# Designing a minibinder against a bacterial flavodoxin-like domain-containing protein

Target sequence: MKAAVVYYSRSGVTKKIAEKVQAKFNADMIFVEPEKAYKSFPGAIIRVIREKKGKKIPAPKEAPADFSAYDTVFIGFPVWAATIPDFLQEYIRQADLAGKRVIPFATAGNNGRDESLAALKALLPDSEITDYFYTSMVEKADADAWLEGIRE

Starting minibinder: MSEPAKLLEKLLYGDIDEDEDIKKPLKKLAKSSKESRREFVRALFKVFRLLGVDSFEYDEGEEFDVDEYVELIKVLKKELKEHKEKKKKQ

Structure prediction before any mutation:
């Protein structure tokens, strides 16, 4: 497998899983950032509330990388407002992932498992989305078992 | 209901208007156990769900910045008031 990990992590929780994927599959790491950083838990919530009310879609900092060299793309994200962060959705929408295997992993505080997968499927109708990993308890999650179950 | 969840209800729905009256109990929470802060955040998720901003990743290891949580409480009080007023007009 020739893999990349596309991920965002505000506090490092999602990044810990992304690093396990990198180590397992020798994946290239692609960190996606918003133009304006979300700094803290309460600050991020305030800003997301305001963005949703104002219907303002935050932009990613950079245009998507070239994915032509990869057959497999892992996409890692924290669940925000029951879905994928809006700036990451915008990045994914502009990326050319048609025909790729996409393996999502999501970290959440509480909920958003099914809604996040649905959002990703809507963004990537021409990708094969498999092996979705979701956890609301990162410290207790068995990411190693998940990774062992992924066919190279 | 846990003590941290009762605190959140008091902050959001009680007769607390002054910033210092919000800040003082949050300072106490910031010095409390990780479990108490986690329970407070769990109670916040119920409020987020009511307001349509359900589910956020929370890192128990990040700093509990009291001033930021004071601002969050003030924003949530305003949002909850606006949410109630919209329902009355419908």

All structures here are computer models, and their effects on binding are predictions rather than measurements.

## V53A

Q: What happens when V53, in a binder loop, shrinks to alanine?

A: Predicted binding is about the same. The valine rests against target I49, whereas alanine only grazes target A81, so the hydrophobic contact with I49 appears dispensable. The starting design stays.

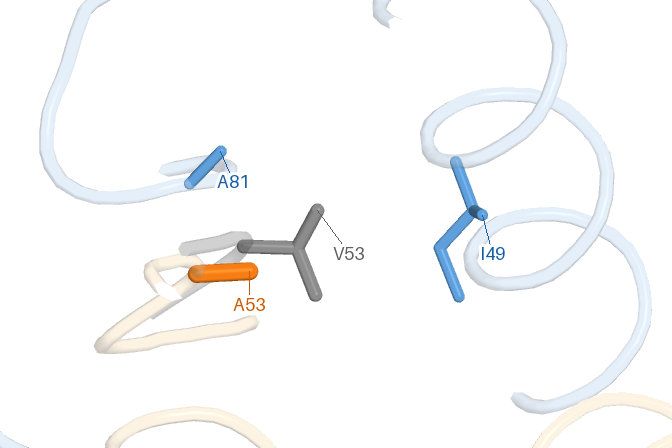
V53A beside target I49 and A81, with the old side chain in gray, the new one in orange and target residues in blue. In every panel, a dashed line is a polar contact in that particular model; the text goes by what most predictions agree on, which may be fewer bonds.

## E68H

Q: How does histidine compare with glutamate at position 68, in the binder's fourth helix?

A: It is superior by the score. Histidine keeps the hydrogen bond to target S40 and the contact with P42, and also lies against S40. A largely neutral ring may suit this uncharged spot better than a carboxylate. E68H is carried forward.

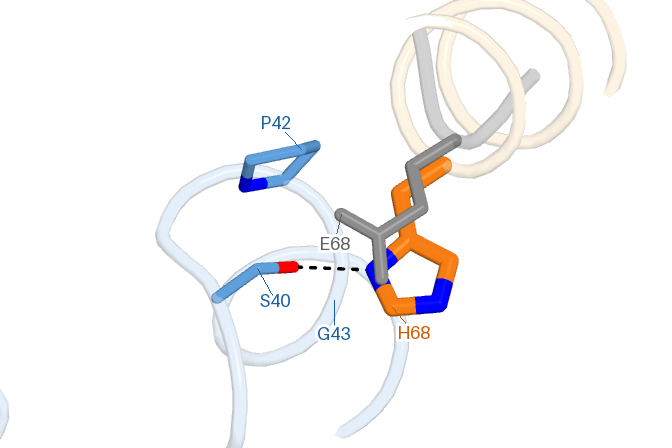
E68H with target S40, P42 and G43.

## S55G + Y69F

Q: What follows from placing glycine at binder loop position 55 and phenylalanine at 69 in helix 4?

A: The pair is predicted to improve binding, and both substitutions are kept. S55 hydrogen-bonds to target A81, A82 and N111, while G55 instead makes a backbone hydrogen bond to N110. F69 covers target F41 and P42 as tyrosine does, without the hydroxyl. Either a more pliable loop or a less polar ring could be responsible.

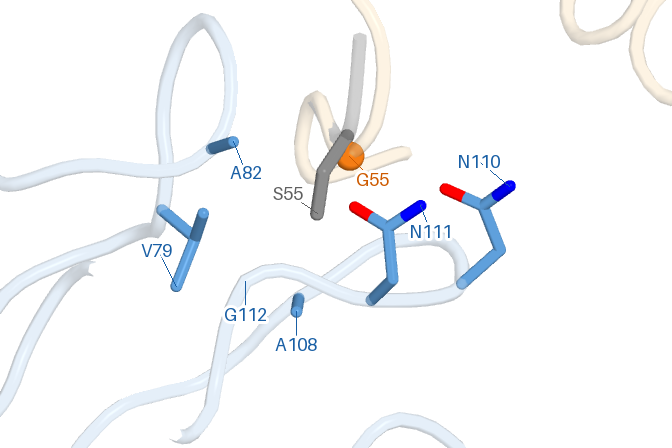
S55G with target V79, A82, A108 and N110–G112.

## D54N + H68E

Q: What if binder loop residue D54 becomes asparagine while position 68 returns to glutamate?

A: Predicted binding is weaker, so the best design so far stands. N54 adds a backbone hydrogen bond to target A81 but loses the bond to N110. Binder E57 also gives up contacts with target V79, T107 and A108. Undoing the favorable histidine may account for the decline, so the asparagine cannot be judged separately.

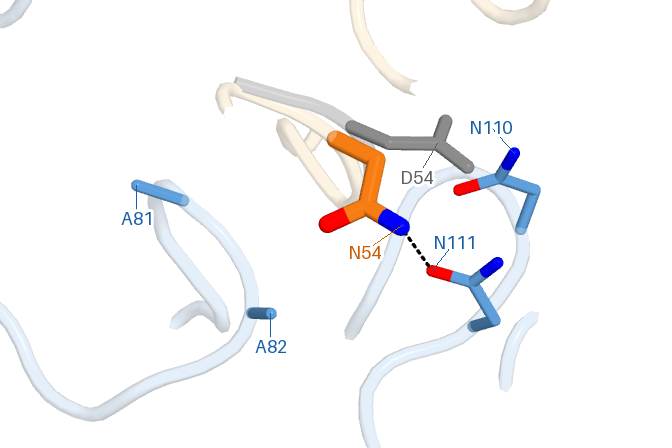
D54N with target A81, A82, N110 and N111.

## F45L

Q: How does leucine fare in place of F45 in the binder's third helix?

A: The score is essentially unchanged. Both side chains lie against target G109 and N110, suggesting that an aliphatic group covers this surface about as well as a ring. F45 remains.

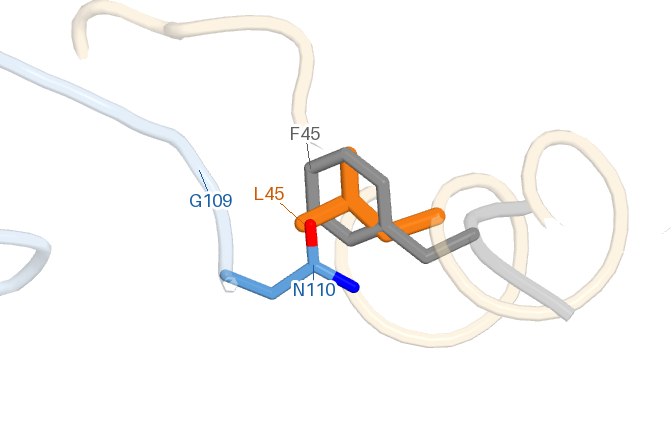
F45L with target G109 and N110.

## G52E + E79P

Q: What is the effect of glutamate at binder loop position 52 together with proline at 79 in helix 4?

A: This variant is far inferior by the score and is dropped. E79 touches target I49 and forms a salt bridge with K53; proline does neither and may distort the helix. E52 loses glycine's faint contact with target A81, and binder E57 and D59 lose contacts too. Either substitution could contribute.

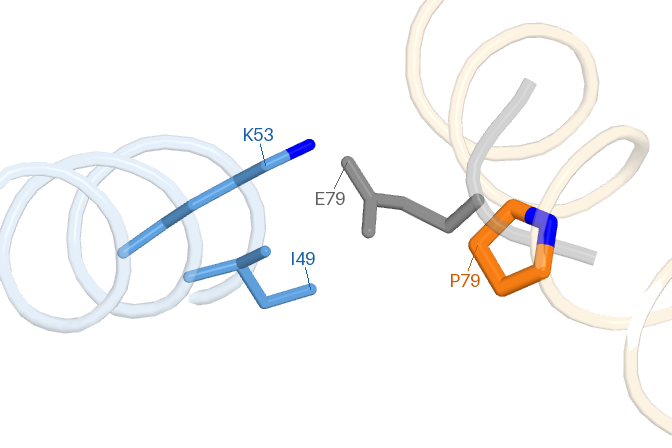
E79P with target I49 and K53.

## F69V

Q: What happens when the ring at position 69 of binder helix 4 gives way to valine?

A: Predicted binding becomes much weaker. Phenylalanine spans target F41 and P42, as tyrosine does, but valine reaches only P42. Hydrophobicity alone seems insufficient without the reach to meet F41, and valine also favors helices less. F69 stays.

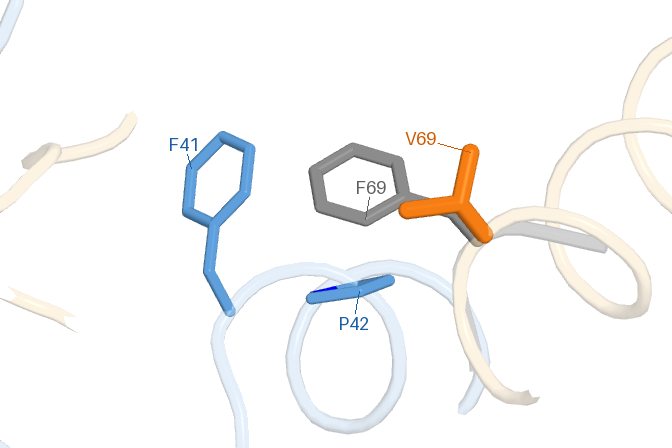
F69V with target F41 and P42.

## E62Y

Q: How does tyrosine compare with E62 in the binder's loop?

A: It is predicted to impair binding severely. Glutamate forms a salt bridge with target R10 and accepts a hydrogen bond from the backbone of F41. Tyrosine finds no lasting partner, which points to a need for the carboxylate. E62 is retained.

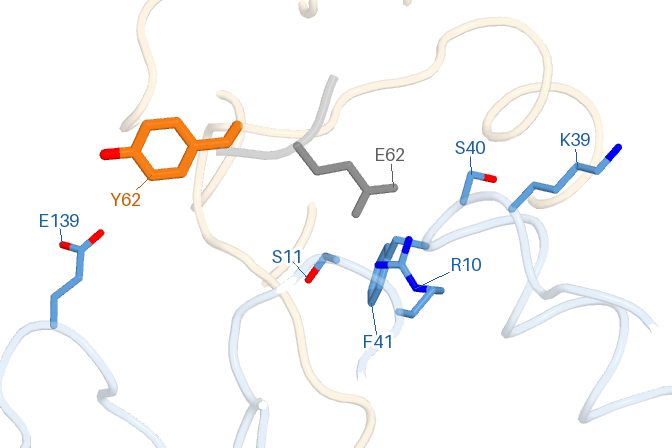
E62Y with target R10, S11, K39–F41 and E139.

## E57L

Q: What comes of making binder loop residue E57 a leucine?

A: Predicted binding hardly moves. Glutamate hydrogen-bonds to target T14 and T107 and pairs its backbone with V79. Leucine gives up these bonds and nestles against V13, A108 and G109. Hydrophobic contact, with no charge to strip of water, may offset the loss. The best design so far keeps E57.

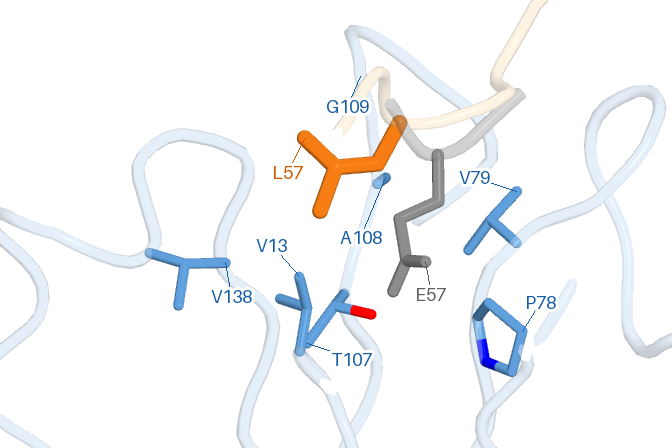
E57L with target V13, P78, V79, T107–G109 and V138.

## G55A

Q: What does adding a methyl group at binder loop position 55 do?

A: By the score, alanine is markedly inferior. It touches target V79 but loses the backbone hydrogen bond to N110, and binder E57 loses contacts with target V79, T107 and A108. The loop may rely on glycine's small size or backbone freedom, which also fits the earlier gain when serine was replaced. G55 stays.

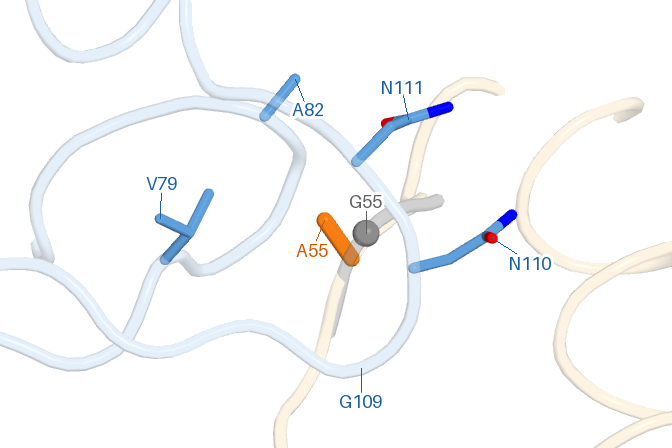
G55A with target V79, A82 and G109–N111.

## D54G

Q: What if binder loop residue D54 loses its side chain?

A: Predicted binding is stronger, and this variant becomes the best design so far. Aspartate hydrogen-bonds to target A82, N110 and N111, while glycine merely brushes A81, A82 and N111. These contacts do not explain the gain. Extra flexibility may let the neighboring backbone settle against the target.

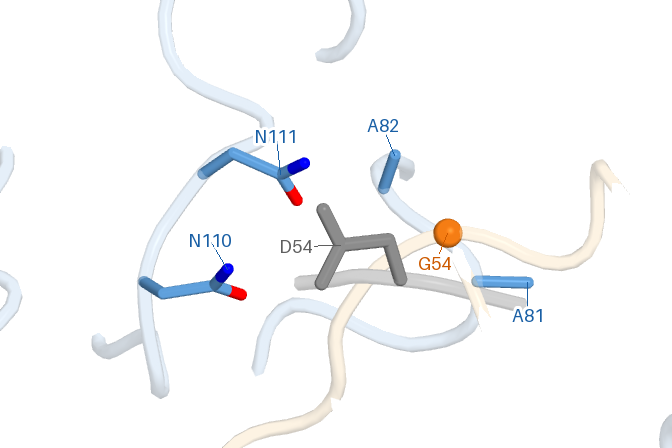
D54G with target A81, A82, N110 and N111.

## G54W + Y58V

Q: How does the binder's loop respond to tryptophan at 54 and valine at 58?

A: The combination is predicted to impair binding greatly and is set aside. W54 leans on target N111 and bonds to the A82 backbone, but binder G55 loses the backbone hydrogen bonds it now makes with A81 and A82. V58 lacks tyrosine's contact with target F41. Crowding at 54, the missing ring at 58, or both may be the cause.

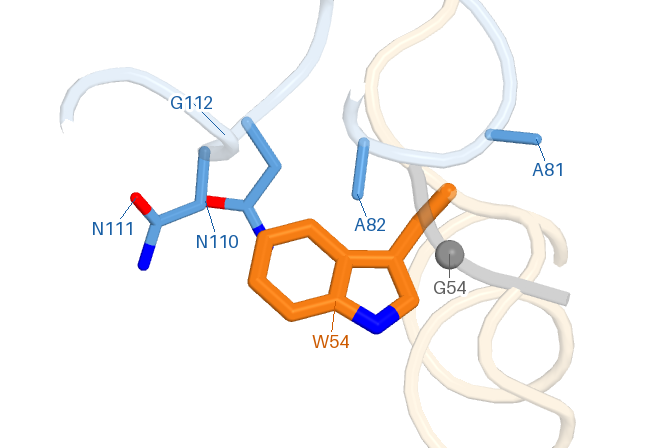
G54W with target A81, A82 and N110–G112.

## F56D

Q: What results from exchanging binder loop residue F56 for aspartate?

A: Predicted binding weakens sharply. Phenylalanine sits among target I45, V48, W80 and A81, with its backbone bonded to G109. Aspartate gains a salt bridge to R10 and a hydrogen bond to W80 but leaves I45 and V48, and binder G55 loses its pairing with A81 and A82. The new polar bonds apparently cannot replace a filled hydrophobic pocket. F56 is kept.

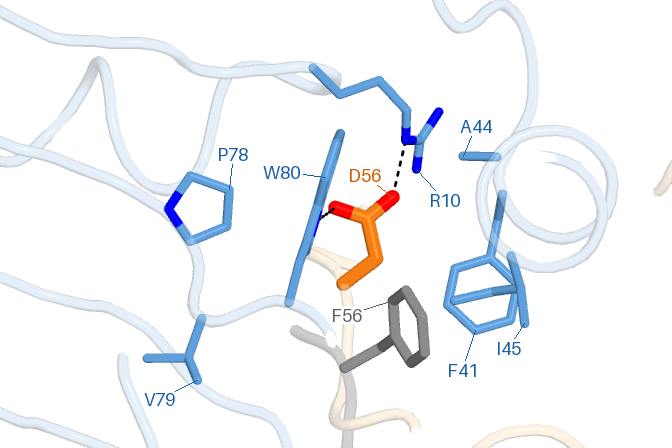
F56D with target R10, F41, A44, I45 and P78–W80.

## V53L

Q: How does the longer leucine do at binder loop position 53?

A: It is about level by the score. Leucine meets target I49 just as valine does. Together with the alanine variant, this suggests that size matters little among these nonpolar residues. V53 remains.

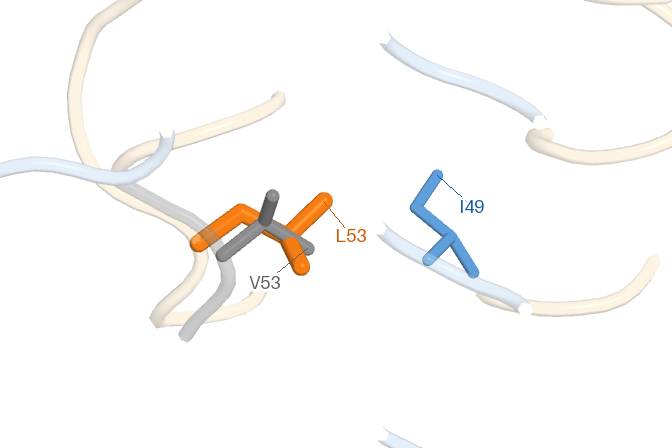
V53L with target I49.

## R42E + H68G

Q: What happens with a charge reversal at 42 in binder helix 3 and glycine at 68 in helix 4?

A: Together they are predicted to improve binding, and both are carried forward. R42 has no steady partner, whereas E42 touches target M137, as binder R38, F45 and Y58 now do. G68 gives up the hydrogen bond to target S40 and only skims P42 and I46. Enclosing the hydrophobic methionine may outweigh that loss, though neither substitution is tested alone.

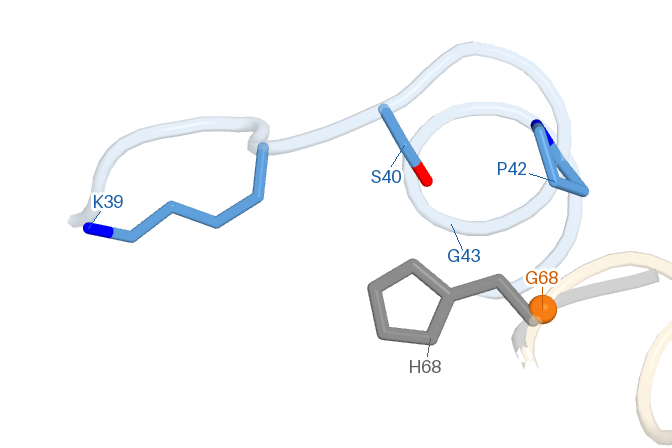
H68G with target K39, S40, P42 and G43.

## V41T + E62R

Q: What is the result of threonine at 41 in binder helix 3 plus arginine at loop position 62?

A: Predicted binding is far weaker, and neither is kept. T41 preserves valine's contact with target F41, but R62 replaces the salt bridge to target R10 with a nearby like charge. Binder E42 and F45 also leave target M137. Repulsion is a plausible cause, consistent with the tyrosine variant's loss of the same bridge, although threonine may contribute.

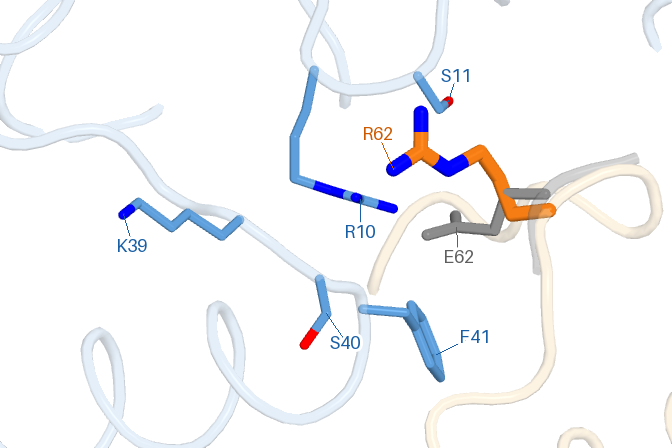
E62R with target R10, S11 and K39–F41.

## E62D + E82D

Q: What if binder E62 in the loop and E82 in helix 4 both shorten to aspartate?

A: The score shows no real difference, so both glutamates stay. D62 keeps the salt bridge to target R10 but loses the hydrogen bond to F41, suggesting that charge matters more than length here. D82 loses its bridge to target K53, perhaps offset by a new one between binder E71 and target R50.

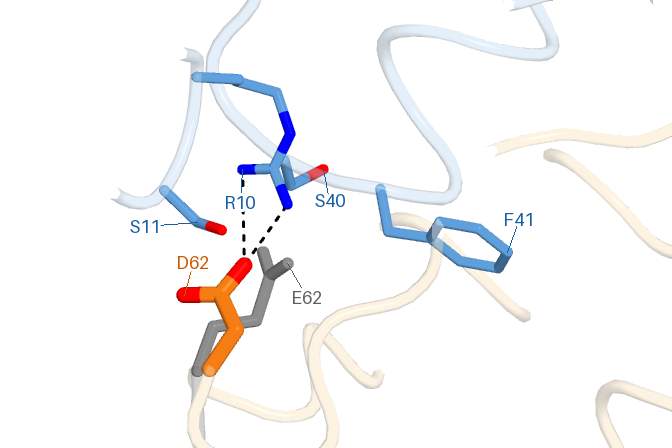
E62D with target R10, S11, S40 and F41.

## The final design

The best design overall carries R42E + D54G + S55G + E68G + Y69F. It is far superior to the start by the score, and its interface is predicted with confidence.

Final sequence: MSEPAKLLEKLLYGDIDEDEDIKKPLKKLAKSSKESRREFVEALFKVFRLLGVGGFEYDEGEEFDVDGFVELIKVLKKELKEHKEKKKKQ

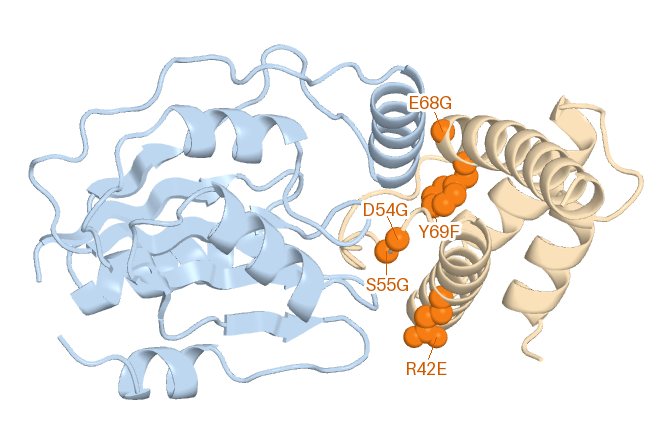
The final complex, with the target in pale blue, the binder in pale orange and side chains that differ from the start as orange spheres.

## What this target wants from a binder

The predictions favor large hydrophobic side chains against the target's F41–V48 helix. Binder F56 fills the pocket by target I45, V48 and W80, and an aromatic residue at 69 spans target F41 and P42. Binder V41, F48, Y58, L72 and V75 extend this surface, while R38, E42, F45 and Y58 gather around target M137.

They also favor glycines at binder 54 and 55, in a loop whose backbone bonds to target A81 and A82, and an acidic residue at 62 facing target R10. Binder 45, 53 and 57 accept the nonpolar alternatives tried, and both designs that replace glutamate at 68 with histidine or glycine improve on their predecessors by the score.

The modelled results argue against aspartate at binder 56, a short side chain at 69, even a methyl group at 55, and losing the negative charge at 62. Bulk at 54, valine at 58 and proline at 79 also look risky, though each is tested only alongside another substitution.